# Shaping a minibinder against a MarR family regulator

A lone tryptophan sits among leucines and a methionine on a helical surface of the target, a MarR family winged helix-turn-helix transcriptional regulator from Enterobacterales. The 65-residue binder meets this surface with two helices and the loop between them.

Target sequence: MFSSEISEFRYQLTRLARQLRRISQNDPQSWSRMLVVSAIDRMGNNVTPSELAMAEDIYSSNLAVILRQLEEEGMVERKTDATDRRKTRVRLTEKGCSVLAETPR

Starting binder: MSEKVQRFMFQFIRISRDYSEIANSPDGRLGPEELTEEQKRVFNEKYLPRYKGIVEEALRELDKL

The two are predicted to dock like this:
């Protein structure tokens, strides 16, 4: 039955969310950081903070804190935009890319 | 937080976003009874085969922690 398989899977997703929240409870900003990392990858791994804030519907001040934390952890890096040197672009480091891998080595 | 846990968090984010796109629900609130027959078909033919095993493995590993 197609509907019962979808319902079963949604229940499993709810359980997964609960387990991840339990394990990450001592680091409440961990989800925000992972969401931003995922967004940088999804958007082409070369985004401005403004593009990122708009796409993820995150206040710019909150995003700035998250990006600073990710940079301090070695997950992201900044570079000067190739066409406008006044703009900064954000990309994932090799460390940041490694946690997005679907298949372990 | 360990790299394994971070990886499971990313898998969850990707899986949830794909669900929302198929269900045409930006916030992911639609339940199964609100899906069209075409959306249900896409779930069963493409989405579930791709993600069911990944979710089951993640739950097995996280339940140990």
């Amino acid at each position: 039955m197609f509907s019962s398989e979808i319902s079963e899977f949604r229940y499993q997703l709810t359980r997964l969310a609960r387990q991840l929240r339990r394990i990450s409870q001592n680091d409440p900003q961990s989800w925000s950081r992972m969401l931003v990392v995922s967004a940088i990858d999804r958007m082409g791994n070369n985004v401005t903070p403004s593009e990122l804030a708009m796409a993820e519907d995150i206040y710019s001040s909150n995003l700035a804190v998250i990006l600073r934390q990710l940079e301090e952890e070695g997950m992201v890096e900044r570079k000067t935009d190739a066409t406008d040197r006044r703009k900064t672009r954000v990309r994932l480091t090799e460390k940041g890319c490694s946690v997005l891998a679907e298949t372990p080595r | 937080m360990s790299e394994k846990v971070q990886r499971f968090m990313f898998q969850f984010i990707r899986i949830s976003r794909d669900y929302s796109e198929i269900a045409n629900s930006p916030d992911g609130r639609l339940g199964p009874e609100e899906l069209t027959e075409e959306q249900k078909r896409v779930f069963n033919e493409k989405y579930l085969p791709r993600y069911k095993g990944i979710v089951e493995e993640a739950l097995r590993e996280l339940d140990k922690l």

All structures and binding effects here come from computation, and none has been measured. Each candidate carries edits to the template, the best binder so far, and is compared with it.

## 1. P32Y, Y51L and L62Y

The binder's loop residue P32 rests on the target's I6, S7 and R10. In helix 2, Y51 touches target F9, and L62 lies against target Q19, L20 and I23. With all three edited, the candidate scores far below the template and is dropped. No reliable bound arrangement emerges, so the loss cannot be traced to one edit.

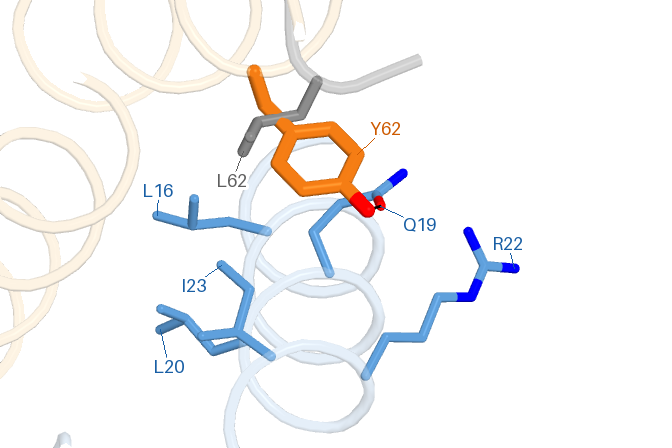
L62Y near target Q19, L20 and I23, with the old side chain gray, the new one orange and target residues blue. The close-ups each come from a single predicted structure, whose polar contacts are dashed; the text counts only contacts that most of the models share.

## 2. F10D

F10, in binder helix 1, nestles among the target's M34, V37, S38, V99 and L100. Aspartate here is predicted to bind much more weakly and is rejected. It only grazes target M34, T103 and P104, and binder M1, Q6 and M9 also lose contacts. A short, charged side chain probably cannot repay the cost of shedding water in this largely nonpolar pocket.

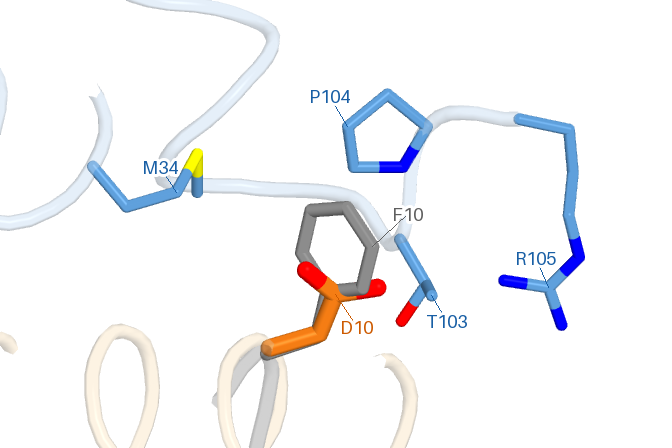
F10D near target M34, T103 and P104, with the old binder overlaid on the new pose.

## 3. L48H, K52R and D63E

Along binder helix 2, L48 touches target E5 and F9, K52 brushes F9, and D63 forms a salt bridge with target R15 and a hydrogen bond with Q19. The candidate comes out level in the prediction, so the template stays. H48 still meets F9, R52 still brushes it, and E63 keeps the salt bridge without the hydrogen bond. The retained contacts may be the ones that matter more.

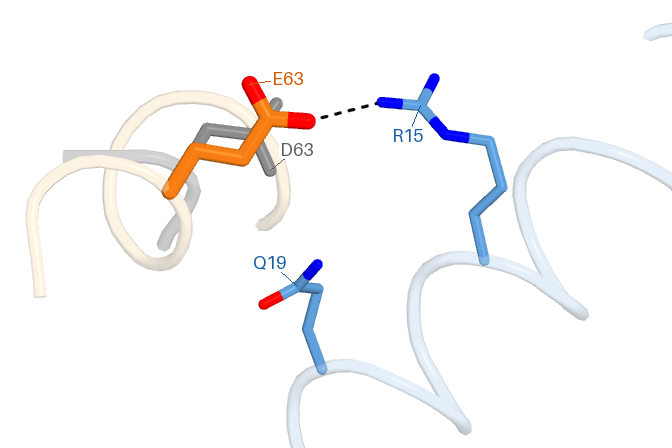
D63E beside target R15 and Q19.

## 4. R7L

R7, in binder helix 1, hydrogen-bonds to the backbone of target S98. Leucine scores about the same and is not kept. It leans on target E102 instead, while binder R14 trades its bond to the target's L100 backbone for a salt bridge with D41. These exchanges may roughly cancel.

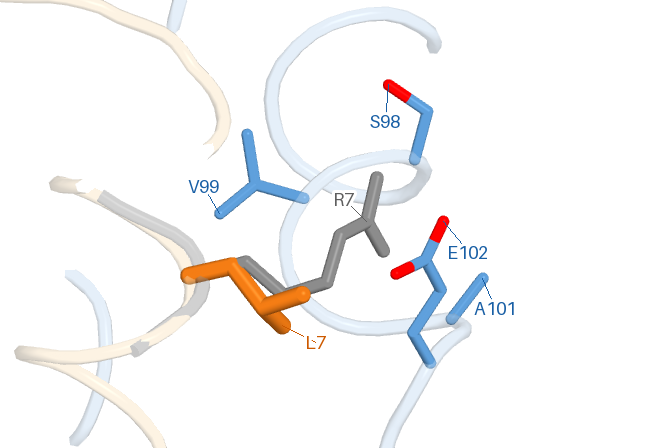
R7L with target S98, V99, A101 and E102.

## 5. I15V

The binder's I15, in helix 1, lies against target F9 and L13. Shortening it to valine leaves predicted binding essentially unchanged, and the template stands. Valine reaches both partners, although binder Y51 loses touch with F9. A slightly smaller hydrophobic group apparently suffices.

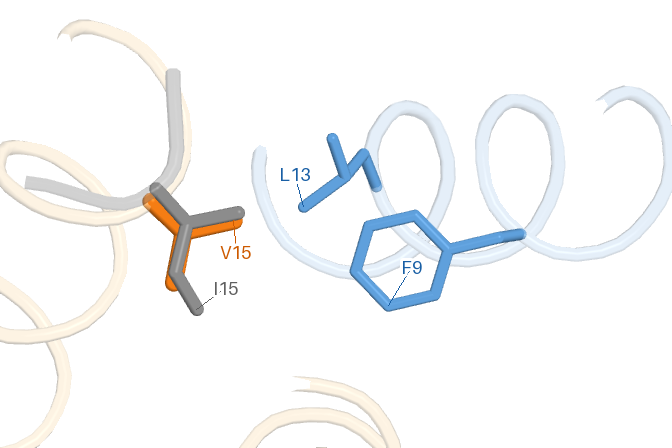
I15V beside target F9 and L13.

## 6. Q11N

Q11, in binder helix 1, makes only glancing contact with target E102. The asparagine candidate is predicted to bind more tightly and becomes the template. N11 settles against E102 and hydrogen-bonds to its backbone, while binder E3 gains a bond to target S98. One methylene fewer probably puts the amide at a better distance from the target's loop.

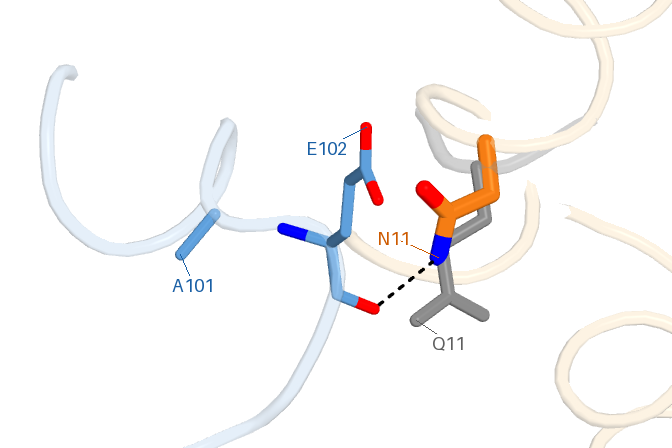
Q11N beside target A101 and E102.

## 7. P49D

P49 sits in binder helix 2 without lasting target contact. With aspartate, the candidate scores level with the template and is set aside. D49 also stays clear of the target, and small packing gains and losses occur elsewhere. Removing a proline can regularize a helix, but no benefit shows here.

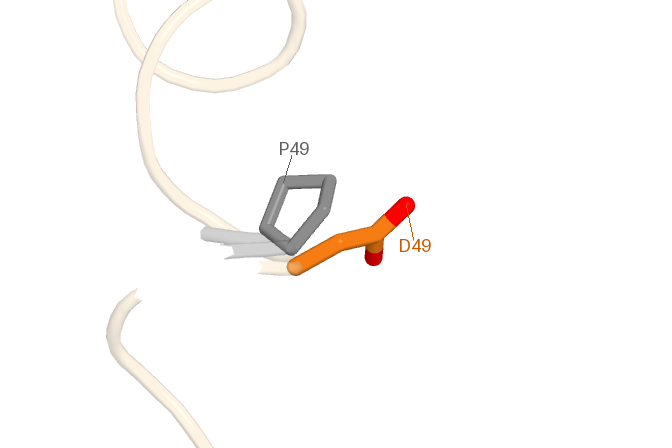
P49D, with no target residue close enough to draw.

## 8. D27F, G28K and L65Q

The binder's loop residues D27 and G28 have no stable target partners, while its terminal L65 touches target I23. Editing all three makes no clear difference to the prediction, and none is retained. F27 reaches target L13, K28 stays free, and Q65 only skims target R22 and I23. A hydrophobic contact gained may offset one weakened.

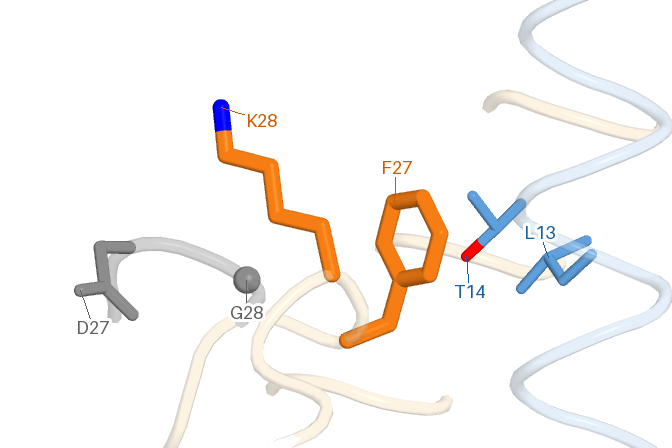
D27F and G28K near target L13 and T14, with the old binder overlaid on the new pose.

## 9. L62K

Near the end of binder helix 2, L62 fits against target Q19, L20 and I23, and its backbone hydrogen-bonds to R22. Lysine comes out far behind in the prediction and is discarded. The complex has no dependable placement. Plausibly this patch needs a compact hydrophobe, and a positive charge near target R15 and R22 adds repulsion. This sensitivity also makes L62Y a suspect in candidate 1.

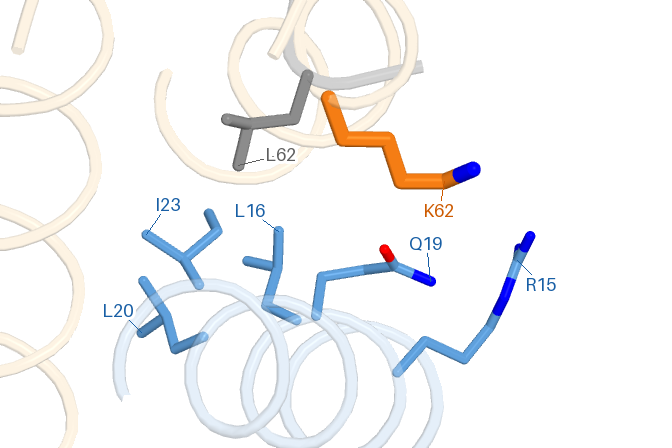
L62K near target R15, L16, Q19, L20 and I23.

## 10. Y47L

Y47, in binder helix 2, rests on target F9. The leucine candidate scores on a par with the template, which remains in place. L47 keeps the contact, suggesting that it does not require an aromatic ring.

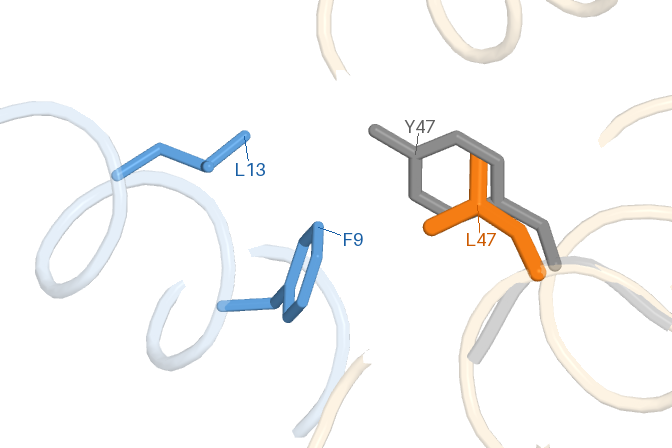
Y47L with target F9 and L13.

## 11. F10L, N44D and P49D

In the current template, F10 touches target M34, V37, M75, V99 and L100. Binder N44, in helix 2, meets target F2, and P49 has no regular partner. This candidate comes out ahead in the prediction, and all three edits carry forward.

L10 occupies the same pocket, touching target S38 instead of M75. D44 keeps F2 but lies near the like-charged target E5, and D49 remains free. Leucine may suit the pocket well, and P49D alone was neutral earlier, but the gain belongs to the combination.

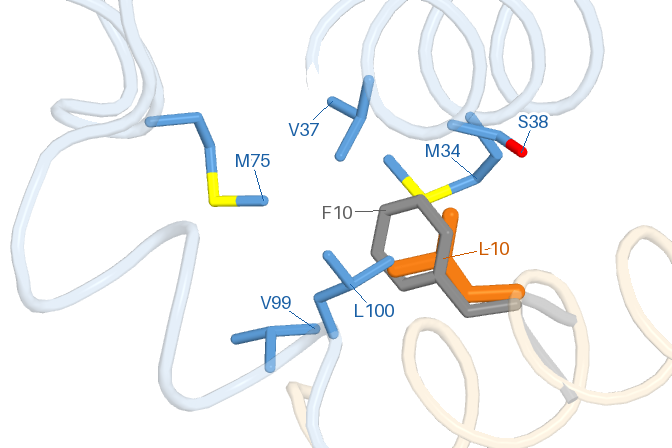
F10L among target M34, V37, S38, M75, V99 and L100.

## 12. S25T

The binder's S25 lies in the connecting loop and makes no persistent target contact. Threonine scores above the template, and this candidate takes its place. T25 has no target partner either, and binder Y19 and P32 lose interactions with target F9 and R10, respectively. The contacts do not explain the improvement.

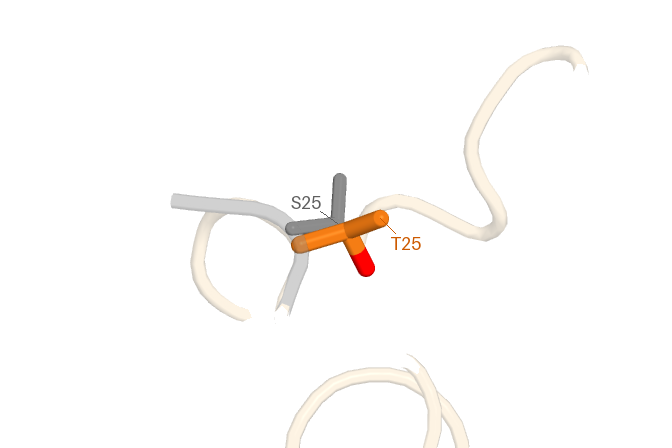
S25T, with no target residue close enough to draw.

## 13. N11Q, F12V and L48K

Binder N11 bonds to the backbone of target E102, F12 sits among target L13, L16, A17, L20 and W31, and L48 covers target E5, I6 and F9. The triple edit is predicted to bind far more weakly and is abandoned.

Q11 loses the backbone bond and touches target T103, V12 no longer reaches A17 or L20, and K48 leaves the target surface. Reversing the gain of candidate 6 probably contributes, as may the thinner hydrophobic packing, but the shares cannot be separated.

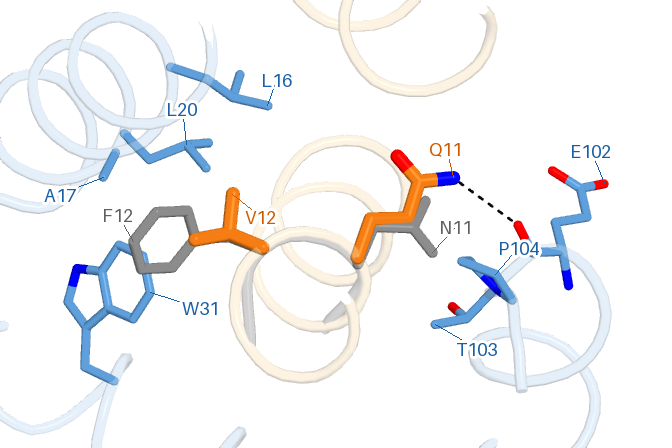
F12V and N11Q with target L16, A17, L20, W31, E102 and T103.

## 14. E34L

E34, in the binder's loop, hydrogen-bonds to target S7. With leucine, the candidate scores below the template and is not adopted. L34 finds no lasting partner, and binder L48 loses target I6. Leucine's side chain cannot accept a hydrogen bond, so a useful tether is probably lost.

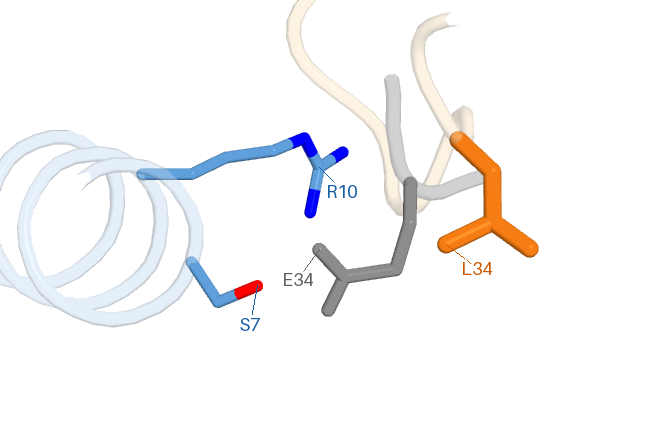
E34L near target S7 and R10.

## 15. L30Q

Binder L30, also in the loop, lies on target R10 and L13, with its backbone hydrogen-bonded to R10. Glutamine comes out behind in the prediction, so leucine stays. Q30 loses these contacts. Binder G31 and E34 also lose their bonds to target R10 and S7, although P32 picks up R10. Leucine's packing likely holds the loop in register.

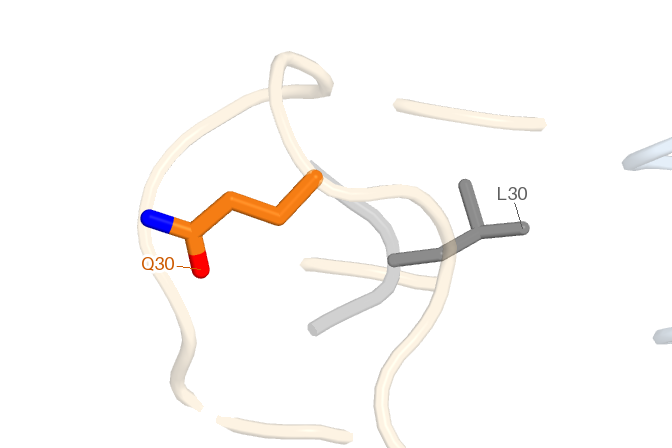
L30Q, with the old binder overlaid on the new pose and no target residue close enough to draw.

## 16. R41V

R41, in binder helix 2, leans on target F2. Valine neither raises nor lowers predicted binding appreciably, and the template is unchanged. V41 no longer holds the contact, which suggests that it contributes little.

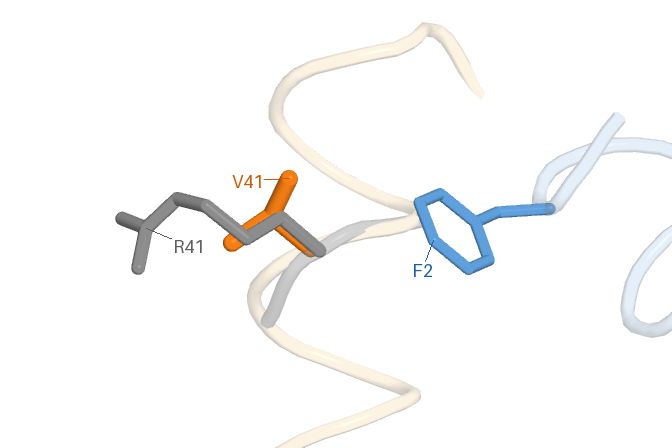
R41V near target F2.

## 17. K40R

The binder's K40, in helix 2, lies across target F2, S3 and I6 and hydrogen-bonds to S3. Arginine is predicted to bind more weakly and is passed over. R40 still touches S3 and I6 but loses F2 and the hydrogen bond. Since the charge is the same, its broader tip probably fits less well.

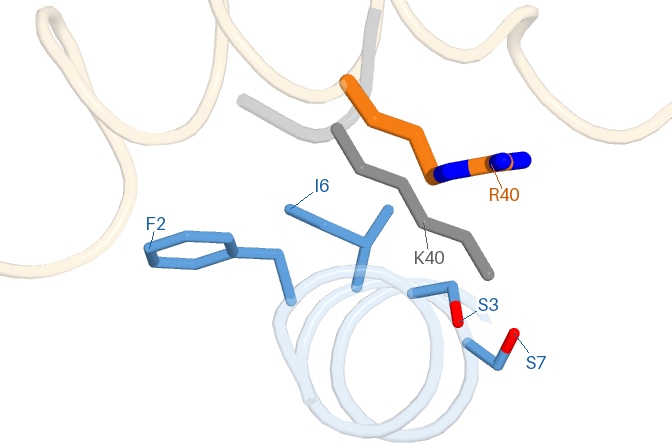
K40R with target F2, S3, I6 and S7.

## What the target favors

The best design is candidate 12, which carries F10L, Q11N, S25T, N44D and P49D. It scores far above the starting binder, and its interface is predicted with confidence.

Final binder: MSEKVQRFMLNFIRISRDYSEIANTPDGRLGPEELTEEQKRVFDEKYLDRYKGIVEEALRELDKL

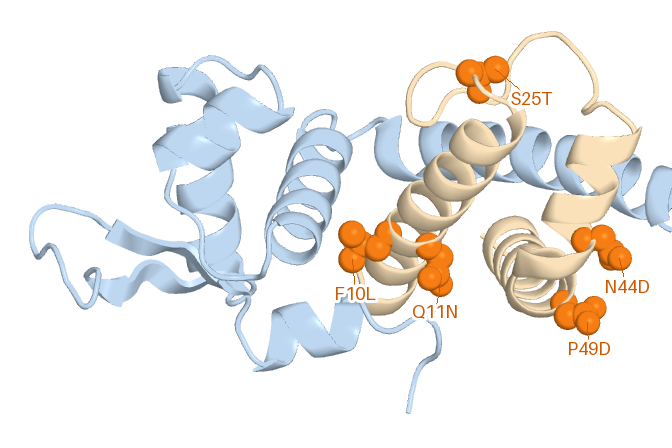
The final complex, with the target pale blue, the binder pale orange and side chains that differ from the start shown as orange spheres.

The predictions favor hydrophobic side chains at the main packing sites: leucine or phenylalanine at binder position 10 against target M34, V37, V99 and L100, leucine at 62 against target L20 and I23, and leucine at 30 against target R10 and L13. Binder M9, F12 and I13 surround target W31, though none was edited alone.

Around these sites, the predictions favor precisely sized polar groups: binder N11 for the target's E102 backbone, E34 for target S7, and K40 for target S3. Threonine at binder position 25 helps for reasons the contacts leave open, while positions 7, 15, 41, 47 and 49 tolerate the edits tried.

The predictions argue most strongly against aspartate at binder position 10 and lysine at 62. They also disfavor removing the loop's hydrophobic anchor at 30 or its hydrogen bond at 34, and replacing K40 with the bulkier arginine.